Designing a minibinder against pyrroline-5-carboxylate reductase

The target is pyrroline-5-carboxylate reductase from Actinomycetota, possibly a single domain of it.

Target sequence: MLFGMARIAIIGGGSIGEALLSGLLRAGRQVKDLVVAERMPDRANYLAQTYSVLVTSAADAVENATFVVVAVKPADVEPVIADLANATAAAENDSAEQVFVTVVAGITIAYFESKLPAGTPVVRAMPNAAALVGAGVTALAKGRFVTPQQLEEVSALFDAVGGVLTVPESQLDAVTAVSGSGPAYFFLLVEALVDAGVGVGLSRQVATDLAAQTMAGSAAMLLERMEQDQGGANGELMGLRVDLTASRLRAAVTSPGGTTAAALRELERGGFRMAVDAAVQAAKSRSEQLRITPE

Starting binder sequence: SPGRRPISPRAREFYLQILLAVRQNAREVKSPPVKALYFYEFRRVARRALQFGEDPEELRELAEAVRREEEEFRRRLQ

This is the structural model for those sequences.
């Protein structure tokens, strides 16, 4: 019942907004319960034609929404949130149940709380691009006025597009460096593996198919084993076992003196772990530099 | 678990709709690794839905049906 009556407004139809829209539809949300606000006419037409979704102004979109997802670029947040605040105040609807969810990088919960009507529940969410295919991961941080029921509902909403975990807001820059940028790390790895595969005699098409399917299969192996490590009757086994799962799987597919062992030795000699550590630190530092807080 | 708080009606409906959609996606997809990921997603969402002490009959029937579908999928990989 509530599935068909809880309206979700997505403010901003860029890459993340589209990923959430597509993922929600794939997870069974009916298009009549979704509305998108997008200013750029070509982008608005594309979304309306592709997904058959209603595309309106931000003010119209927020008016009857139970969940308002703010997915505009950081530079656009200030004018958009001003419009949303004005529309919410003018509507005189029972929007006390309205929950704002921000997926905008770098802008704090406190910023949104300072610009929206007093007492507005704000959840900050850091999804990633894989939400487009329902296989993403979203980190949530709750604001001051979010009730446990509201956090539950937002969590269930994002469960539609992948895994969900709750963290303190102070950890979201680190989350950004891992799962926010993570898809790009994996796409670059695939590109490098494809180039190397061509170098050893494969066609680019064959190398691409091999690399992509191996990445998907390896991800499935890892997630399944993590689930087994977590799912014991006694939960006490989970934490230590999960942080060793990737190492154990790597060992299980590496014969001593074999081809995999030789390849992994070259990756270690090339400083693979140092490169990844530096990349993650750079992404986290950049995320911190882009942070916008209340004045 | 004993003493768990009831799930909100809205979250319950979200979870049921997600579970039905993921089951259908698992049935339709041809790629074995992608199919395995959909079965993983089903189990993940089911665990979240069941943590709230939900209506066990409907969820139990769905979860058992999907468990059988996953077992058949794994058997065919042999």
């Amino acid at each position: 019942m509530l599935f068909g009556m809880a309206r979700i407004a997505i403010i901003g139809g860029g890459s993340i907004g589209e990923a959430l829209l597509s993922g929600l539809l794939r997870a069974g949300r009916q298009v009549k319960d979704l509305v998108v606000a997008e200013r750029m006419p070509d982008r608005a037409n594309y979304l309306a034609q592709t997904y058959s979704v209603l595309v309106t102004s931000a003010a119209d979109a927020v008016e009857n929404a139970t969940f308002v997802v703010v997915a505009v670029k950081p530079a656009d947040v200030e004018p958009v949130i001003a419009d949303l605040a004005n529309a919410t105040a003018a509507a005189e609807n029972d929007s006390a149940e309205q929950v704002f969810v921000t997926v905008v990088a770098g802008i704090t919960i406190a910023y949104f709380e300072s610009k929206l009507p007093a007492g507005t529940p704000v959840v900050r969410a850091m999804p990633n691009a894989a939400a487009l295919v329902g296989a993403g991961v979203t980190a949530l941080a709750k604001g001051r006025f979010v009730t446990p029921q509201q956090l539950e509902e937002v969590s269930a909403l994002f469960d539609a597009v992948g895994g969900v975990l709750t963290v303190p807001e102070s950890q979201l820059d680190a989350v950004t460096a891992v799962s926010g940028s993570g898809p790009a790390y994996f796409f670059l790895l695939v590109e490098a593996l494809v180039d190397a595969g061509v170098g050893v005699g494969l066609s680019r098409q064959v190398a691409t198919d091999l690399a992509a399917q191996t990445m998907a299969g390896s991800a499935a192996m890892l997630l399944e084993r993590m689930e087994q490590d977590q799912g014991g009757a006694n939960g006490e086994l989970m934490g230590l076992r999960v942080d060793l799962t990737a190492s154990r799987l790597r060992a299980a597919v590496t014969s001593p003196g074999g081809t995999t062992a030789a390849a992994l030795r070259e990756l270690e000699r090339g400083g693979f772990r140092m490169a990844v550590d530096a990349a993650v630190q750079a992404a986290k530092s950049r995320s911190e530099q882009l942070r916008i807080t209340p004045e | 678990s004993p003493g768990r708080r009831p799930i909100s009606p809205r979250a319950r409906e979200f979870y049921l709709q997600i579970l039905l959609a993921v089951r259908q996606n698992a049935r339709e997809v041809k790629s074995p690794p992608v199919k395995a990921l959909y079965f993983y997603e089903f189990r993940r969402v089911a665990r979240r839905a069941l943590q709230f002490g939900e209506d066990p009959e409907e969820l139990r029937e769905l979860a058992e049906a999907v468990r059988r579908e996953e077992e058949e999928f794994r058997r065919r990989l042999q």

All structures and outcomes here come from computer modelling and, though plausible, have not been checked by experiment.

What happens with Glu54→Met, at a binder loop position that has no lasting contact with the target?

Prediction: The modelled interface improves greatly, and this design becomes the parent sequence, on which further substitutions are made. Met54 makes no lasting contact either. Elsewhere, binder Phe52 gains contact with target Ser155, and binder Glu70 comes near the like-charged target Glu224. These shifts do not readily explain so large a gain.

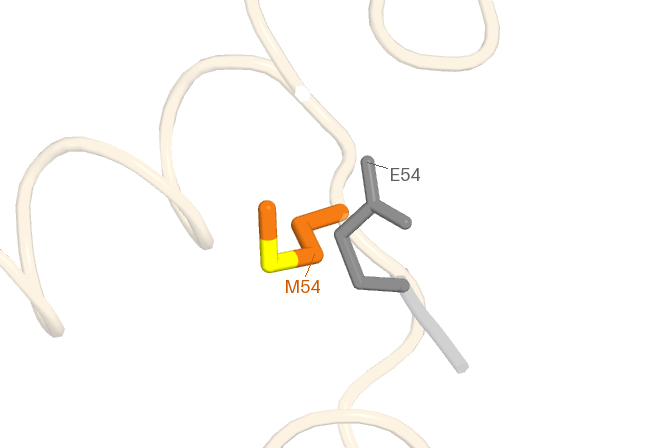
Glu54→Met, with the old side chain gray and the new one orange; target residues, blue in close-ups, are too distant to appear here. The close-ups each come from a single predicted structure, whose polar contacts are dashed; the text goes by what most predictions agree on, which may be fewer bonds.

Binder Phe52, in helix 2, rests against target Glu152 and Ser155, while Arg74, in helix 3, forms a salt bridge with target Glu224. What does Phe52→Asn/Arg74→Asp do?

Prediction: The modelled interface deteriorates sharply, so the parent sequence stays. Asn52 reaches only Glu152, and Asp74 loses touch with the target, although binder Arg10 gains a salt bridge to target Glu97. Either the lost aromatic surface or the charge reversal could be responsible.

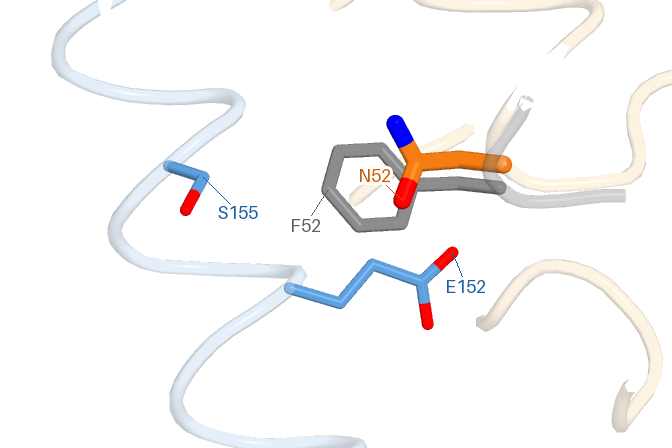
Phe52→Asn beside target Glu152 and Ser155.

How does Tyr15→Glu fare, given that this helix 1 tyrosine lies against target Ala156 and Asp159 and hydrogen-bonds to the latter?

Prediction: There is a large deterioration in the modelled interface, and the substitution is dropped. Glu15 touches the same residues but loses the hydrogen bond and sets a negative charge beside Asp159. Repulsion and the missing ring probably both hurt. The salt bridge from binder Arg5 to target Glu152 also disappears.

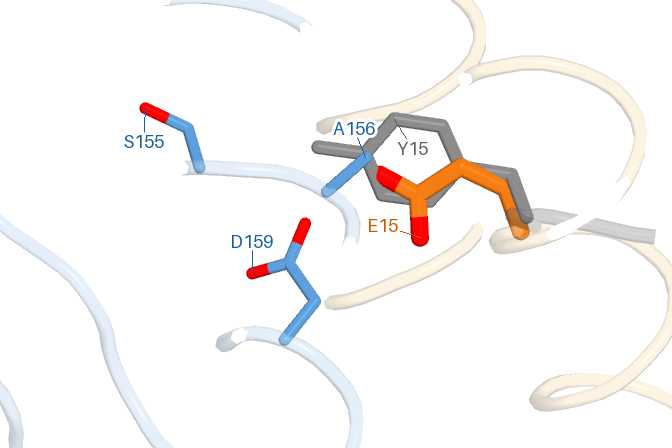
Tyr15→Glu with target Ser155, Ala156 and Asp159.

Binder Ile18, in helix 1, touches target Ala160, whereas Ala46, in helix 2, has no regular partner on the target. What follows from Ile18→Thr/Ala46→Ser?

Prediction: The modelled interface improves, and both substitutions join the parent sequence. Thr18 still touches Ala160, Ser46 stays out of contact, and binder Gln17 now meets target Met5. The smaller, more polar threonine may suit a spot near target Asp159, but this design cannot separate the two substitutions.

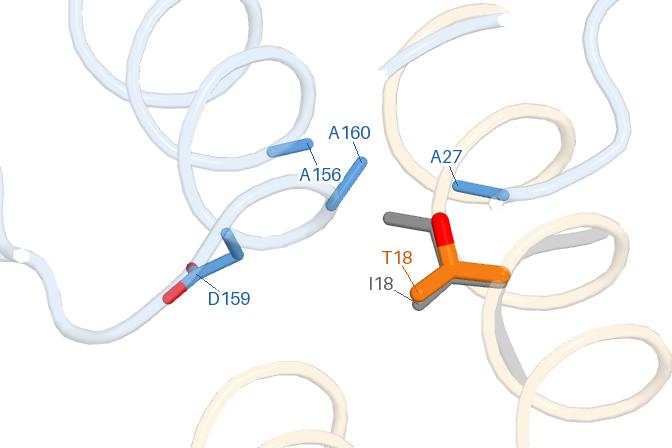
Ile18→Thr among target Ala27, Ala156, Asp159 and Ala160.

In helix 1, binder Arg10 contacts target Ala6, Thr66 and Phe67 and forms a salt bridge with Glu153. What comes of Arg10→Tyr/Phe52→Ala, which also replaces the ring lying on target Glu152 and Ser155?

Prediction: This pair makes the modelled interface deteriorate severely and is discarded. Tyr10 keeps the arginine's neighbours without the salt bridge, and Ala52 only grazes Glu152. Binder Ala11 and Gln17 also lose contacts. The missing charge at position 10, the missing bulk at 52, or both may be the cause.

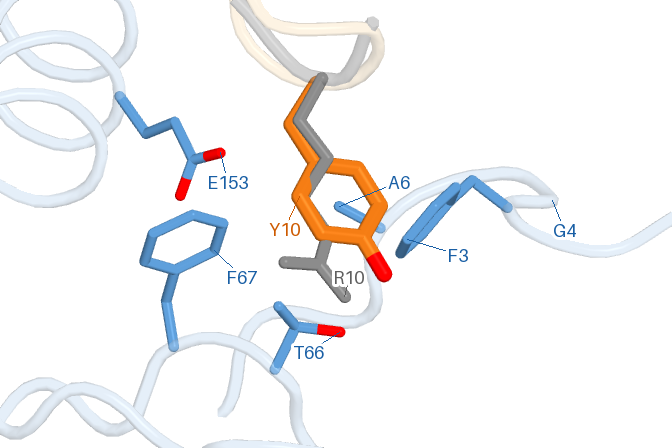
Arg10→Tyr with target residues including Ala6, Thr66, Phe67 and Glu153.

What about Arg5→Lys/Thr18→Ile, where the binder's loop residue Arg5 forms a salt bridge with target Glu152 and its Thr18 touches target Ala160?

Prediction: The modelled interface deteriorates greatly, and the parent sequence is retained. Lys5 does not hold the salt bridge, while the restored Ile18 contacts target Asp159 as well as Ala160. A lost charge pair or a hydrophobic group crowding the aspartate could each be costly.

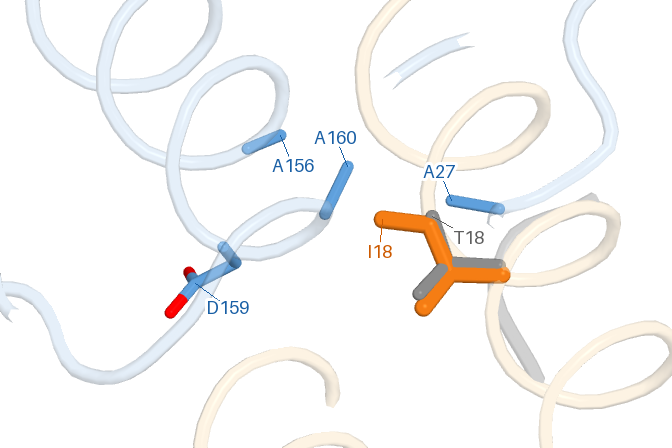
Thr18→Ile near target Ala27, Ala156, Asp159 and Ala160.

How does the design Arg10→Tyr/Phe52→Val compare, replacing the arginine paired with target Glu153 and the ring against target Glu152 and Ser155?

Prediction: The modelled interface deteriorates by a wide margin, and neither substitution is kept. Tyr10 adds a contact with target Phe3 but has no salt bridge, and Val52 reaches Glu152 without Ser155. Binder Ala11, Gln17 and Arg47 lose contacts too. Valine may be too short to stand in for phenylalanine, though the tyrosine again confounds the comparison.

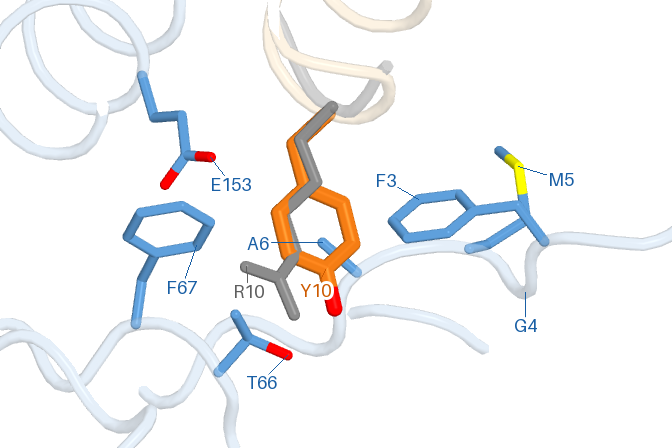
Arg10→Tyr with target neighbours including Phe3, Thr66, Phe67 and Glu153.

Binder Glu13, in helix 1, touches target Met5, and Tyr40, in helix 2, leans on target Leu223 and Glu227. What is the effect of Glu13→Met/Tyr40→Leu?

Prediction: A steep deterioration of the modelled interface leaves the parent sequence in place. Met13 touches target Gly4 instead, Leu40 shifts to target Ala220 and Glu224, and binder Gln17 loses Met5. Leucine plausibly cannot cover the patch that the tyrosine ring spans, but its share of the loss is not isolated.

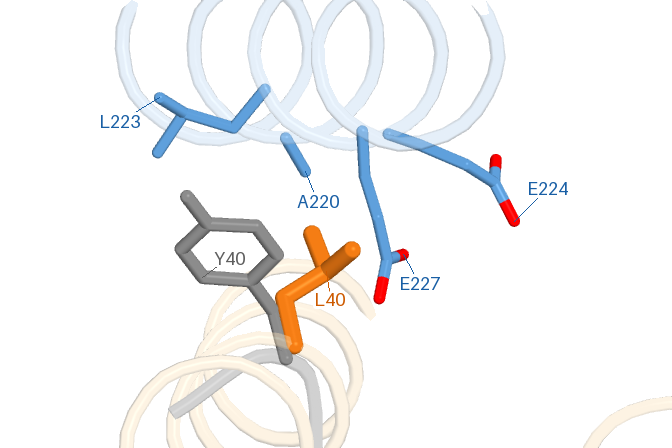
Tyr40→Leu facing target Ala220, Leu223, Glu224 and Glu227.

What does Ser31→Asn/Glu41→Lys bring, when binder Ser31, in a loop, has no persistent target contact and Glu41, in helix 2, only brushes target Gly162?

Prediction: The modelled interface improves, and this design is the new parent sequence. Asn31 lightly touches target Gln213, while Lys41 hydrogen-bonds to the backbone of target Gly134 and Ala160. Lysine can donate hydrogen bonds to carbonyl oxygens, which a charged glutamate cannot. That is a likely reason, although Asn31 may contribute.

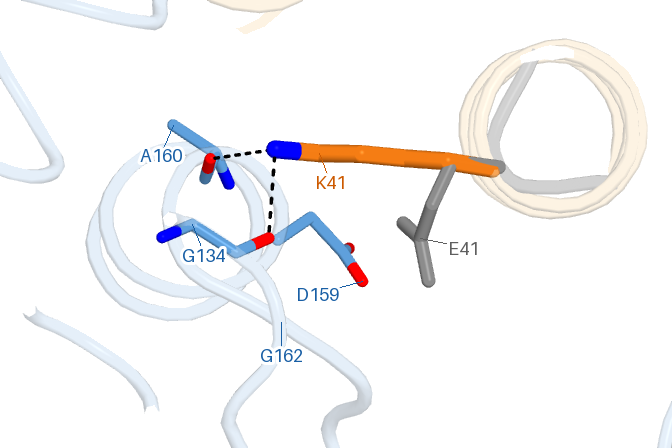
Glu41→Lys with target Gly134, Asp159, Ala160 and Gly162.

In the binder's loops, Arg5 pairs with target Glu152 and Val29 has no stable target contact. Where does Arg5→Lys/Val29→Ala lead?

Prediction: The modelled interface is essentially unchanged, and the parent sequence stands. Neither new residue holds on to the target, so the Arg5 salt bridge appears dispensable. By inference, Thr18→Ile is the likelier cause of the loss in the earlier Lys5 design, though the backgrounds differ.

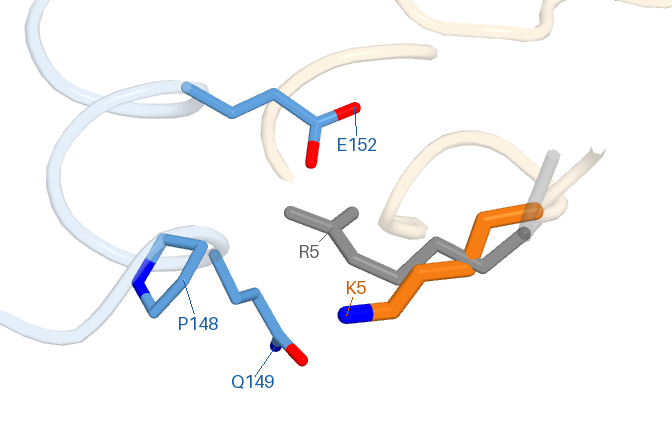
Arg5→Lys near target Pro148, Gln149 and Glu152.

What does Arg10→Tyr do alone, where the arginine touches target Thr66 and Phe67 and forms a salt bridge with target Glu153?

Prediction: The modelled interface holds about level, and the substitution is not adopted. Tyr10 loses the salt bridge but keeps those neighbours and adds target Gly4 and Ala6, while binder Phe14 gains target Ile8. Broader packing may offset the lost charge pair. This points to the replacement of Phe52 as the main problem in both earlier Tyr10 designs.

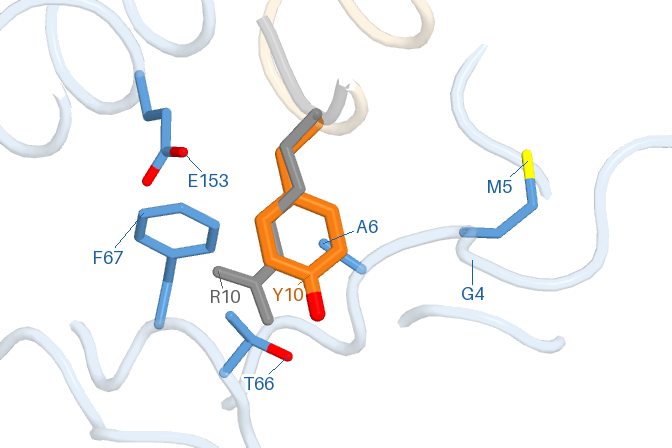
Arg10→Tyr amid target Gly4, Met5, Ala6, Thr66, Phe67 and Glu153.

Binder Tyr40 sits against target Leu223 and Glu227, and its neighbour Lys41 hydrogen-bonds to the target backbone at Gly134 and Ala160. How does Tyr40→Met/Lys41→Tyr turn out?

Prediction: The modelled interface deteriorates heavily, and the design is set aside. Met40 contacts target Ala220, Leu223 and Glu224 but not Glu227, and Tyr41 trades the hydrogen bonds for contact with target Ala135. Binder Arg44 also loses its bond to the backbone of target Asp159. Disruption of this polar network probably matters, as may the loss of the ring at position 40.

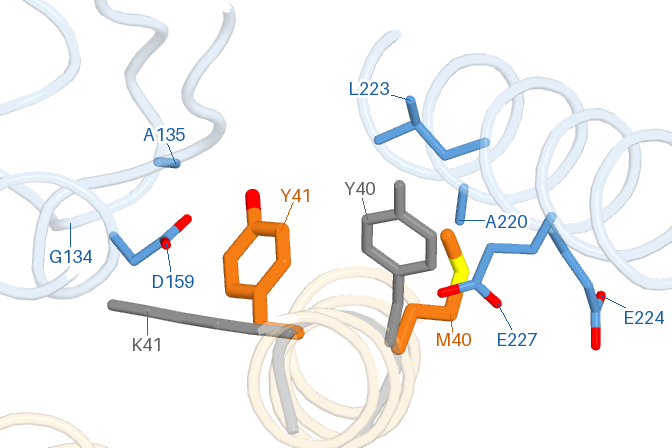
Tyr40→Met/Lys41→Tyr with target residues including Gly134, Ala135, Leu223 and Glu227.

What results from Glu13→Pro, at the helix 1 position that touches target Met5?

Prediction: Little changes in the modelled interface, so the parent sequence keeps Glu13. Pro13 still touches Met5, though binder Ala11 loses target Glu152. Proline often disrupts helices, but may be tolerated here because it lies near the start of one. The glutamate's charge seems unnecessary, which casts more suspicion on Leu40 in the Glu13→Met/Tyr40→Leu design.

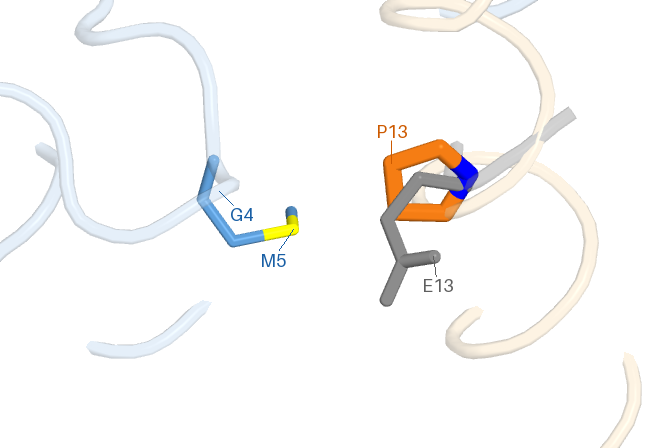
Glu13→Pro beside target Gly4 and Met5.

How does Phe52→Lys/Arg74→Asn perform, replacing the ring on target Glu152 and Ser155 and the arginine paired with target Glu224?

Prediction: The modelled interface deteriorates, and the pair is not carried forward. Lys52 touches Glu152 without forming a salt bridge and misses Ser155. Asn74 has no lasting contact, and binder Arg47 fits less closely against target Glu227. A complementary charge at position 52 seems a poor exchange for the ring, although Asn74 may share the blame.

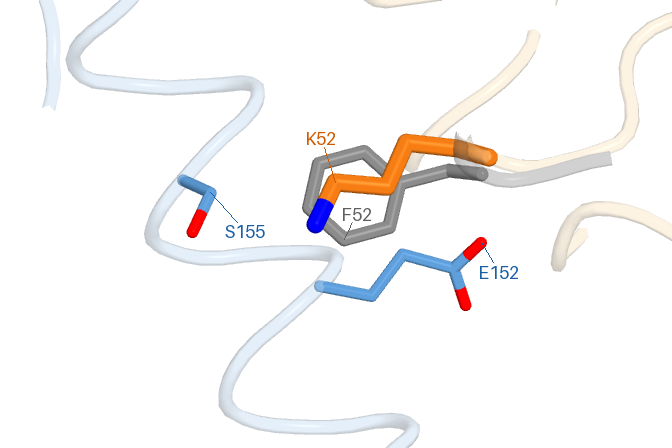
Phe52→Lys next to target Glu152 and Ser155.

Binder Ala21, in helix 1, meets target Ala27, and Arg47, in helix 2, lies along target Glu227 in a salt bridge. What happens with Ala21→Val/Arg47→Gln?

Prediction: With these substitutions the modelled interface deteriorates, so the parent sequence remains. Val21 still meets Ala27, whereas Gln47 loses contact with the target. The shorter, neutral glutamine is the more evident explanation, but crowding by valine cannot be excluded.

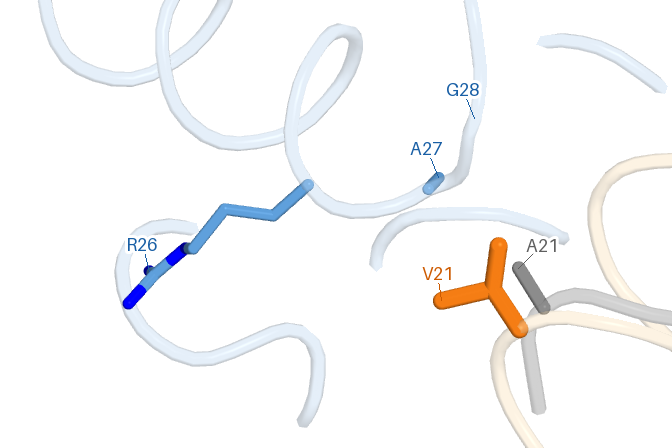
Ala21→Val opposite target Arg26, Ala27 and Gly28.

What is the outcome of Arg74→Tyr, at the helix 3 position that forms a salt bridge with target Glu224?

Prediction: The modelled interface stays much the same, and the parent sequence keeps Arg74. Tyr74 only skims Glu224, so this salt bridge appears to add little. That again implicates the loss of Phe52 in the designs changing both positions, although aspartate or asparagine at 74 could carry costs of their own.

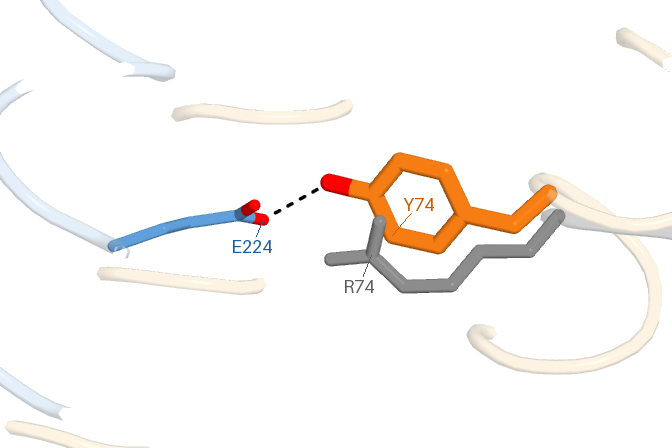
Arg74→Tyr alongside target Glu224.

Which design is best overall? It carries Ile18→Thr/Ser31→Asn/Glu41→Lys/Ala46→Ser/Glu54→Met. Its modelled interface improves greatly on the starting one and is predicted with confidence.

Final binder sequence: SPGRRPISPRAREFYLQTLLAVRQNAREVKNPPVKALYFYKFRRVSRRALQFGMDPEELRELAEAVRREEEEFRRRLQ

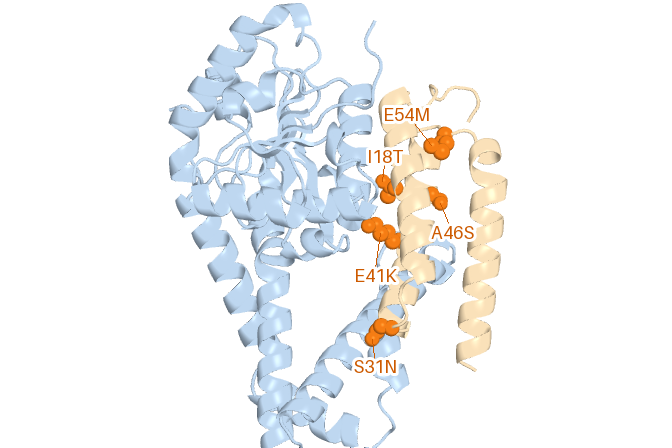
The whole final complex, with the target pale blue, the binder pale orange and the side chains that differ from the start as orange spheres.

What does this target want from a binder? Along the target helix bearing Glu152, Ser155 and Asp159, the predictions favor aromatic side chains: binder Phe52 for broad packing and Tyr15 for packing plus a hydrogen bond. Binder Phe14, never varied, covers the hydrophobic target residues Phe67, Ala156 and Leu157. Around target Asp159 and Ala160, the favored designs have a small polar residue at binder position 18 and a lysine at 41 that reaches the backbone, while binder Arg44 and Arg48 pair with the aspartate. At target Leu223 and Glu227, they keep binder Tyr40 and the positive Arg43 and Arg47. The evidence for positions 18, 40, 41, 47 and 52 comes from paired substitutions. Binder Met54 is also favored, for unclear reasons.

The predictions argue against a negative charge at binder position 15, non-aromatic replacements at 40 or 52 and, more tentatively, isoleucine at 18 or loss of the positive side chains at 41 and 47. Binder positions 5, 10, 13 and 74 each tolerate some change, so not every salt bridge in the model needs preserving.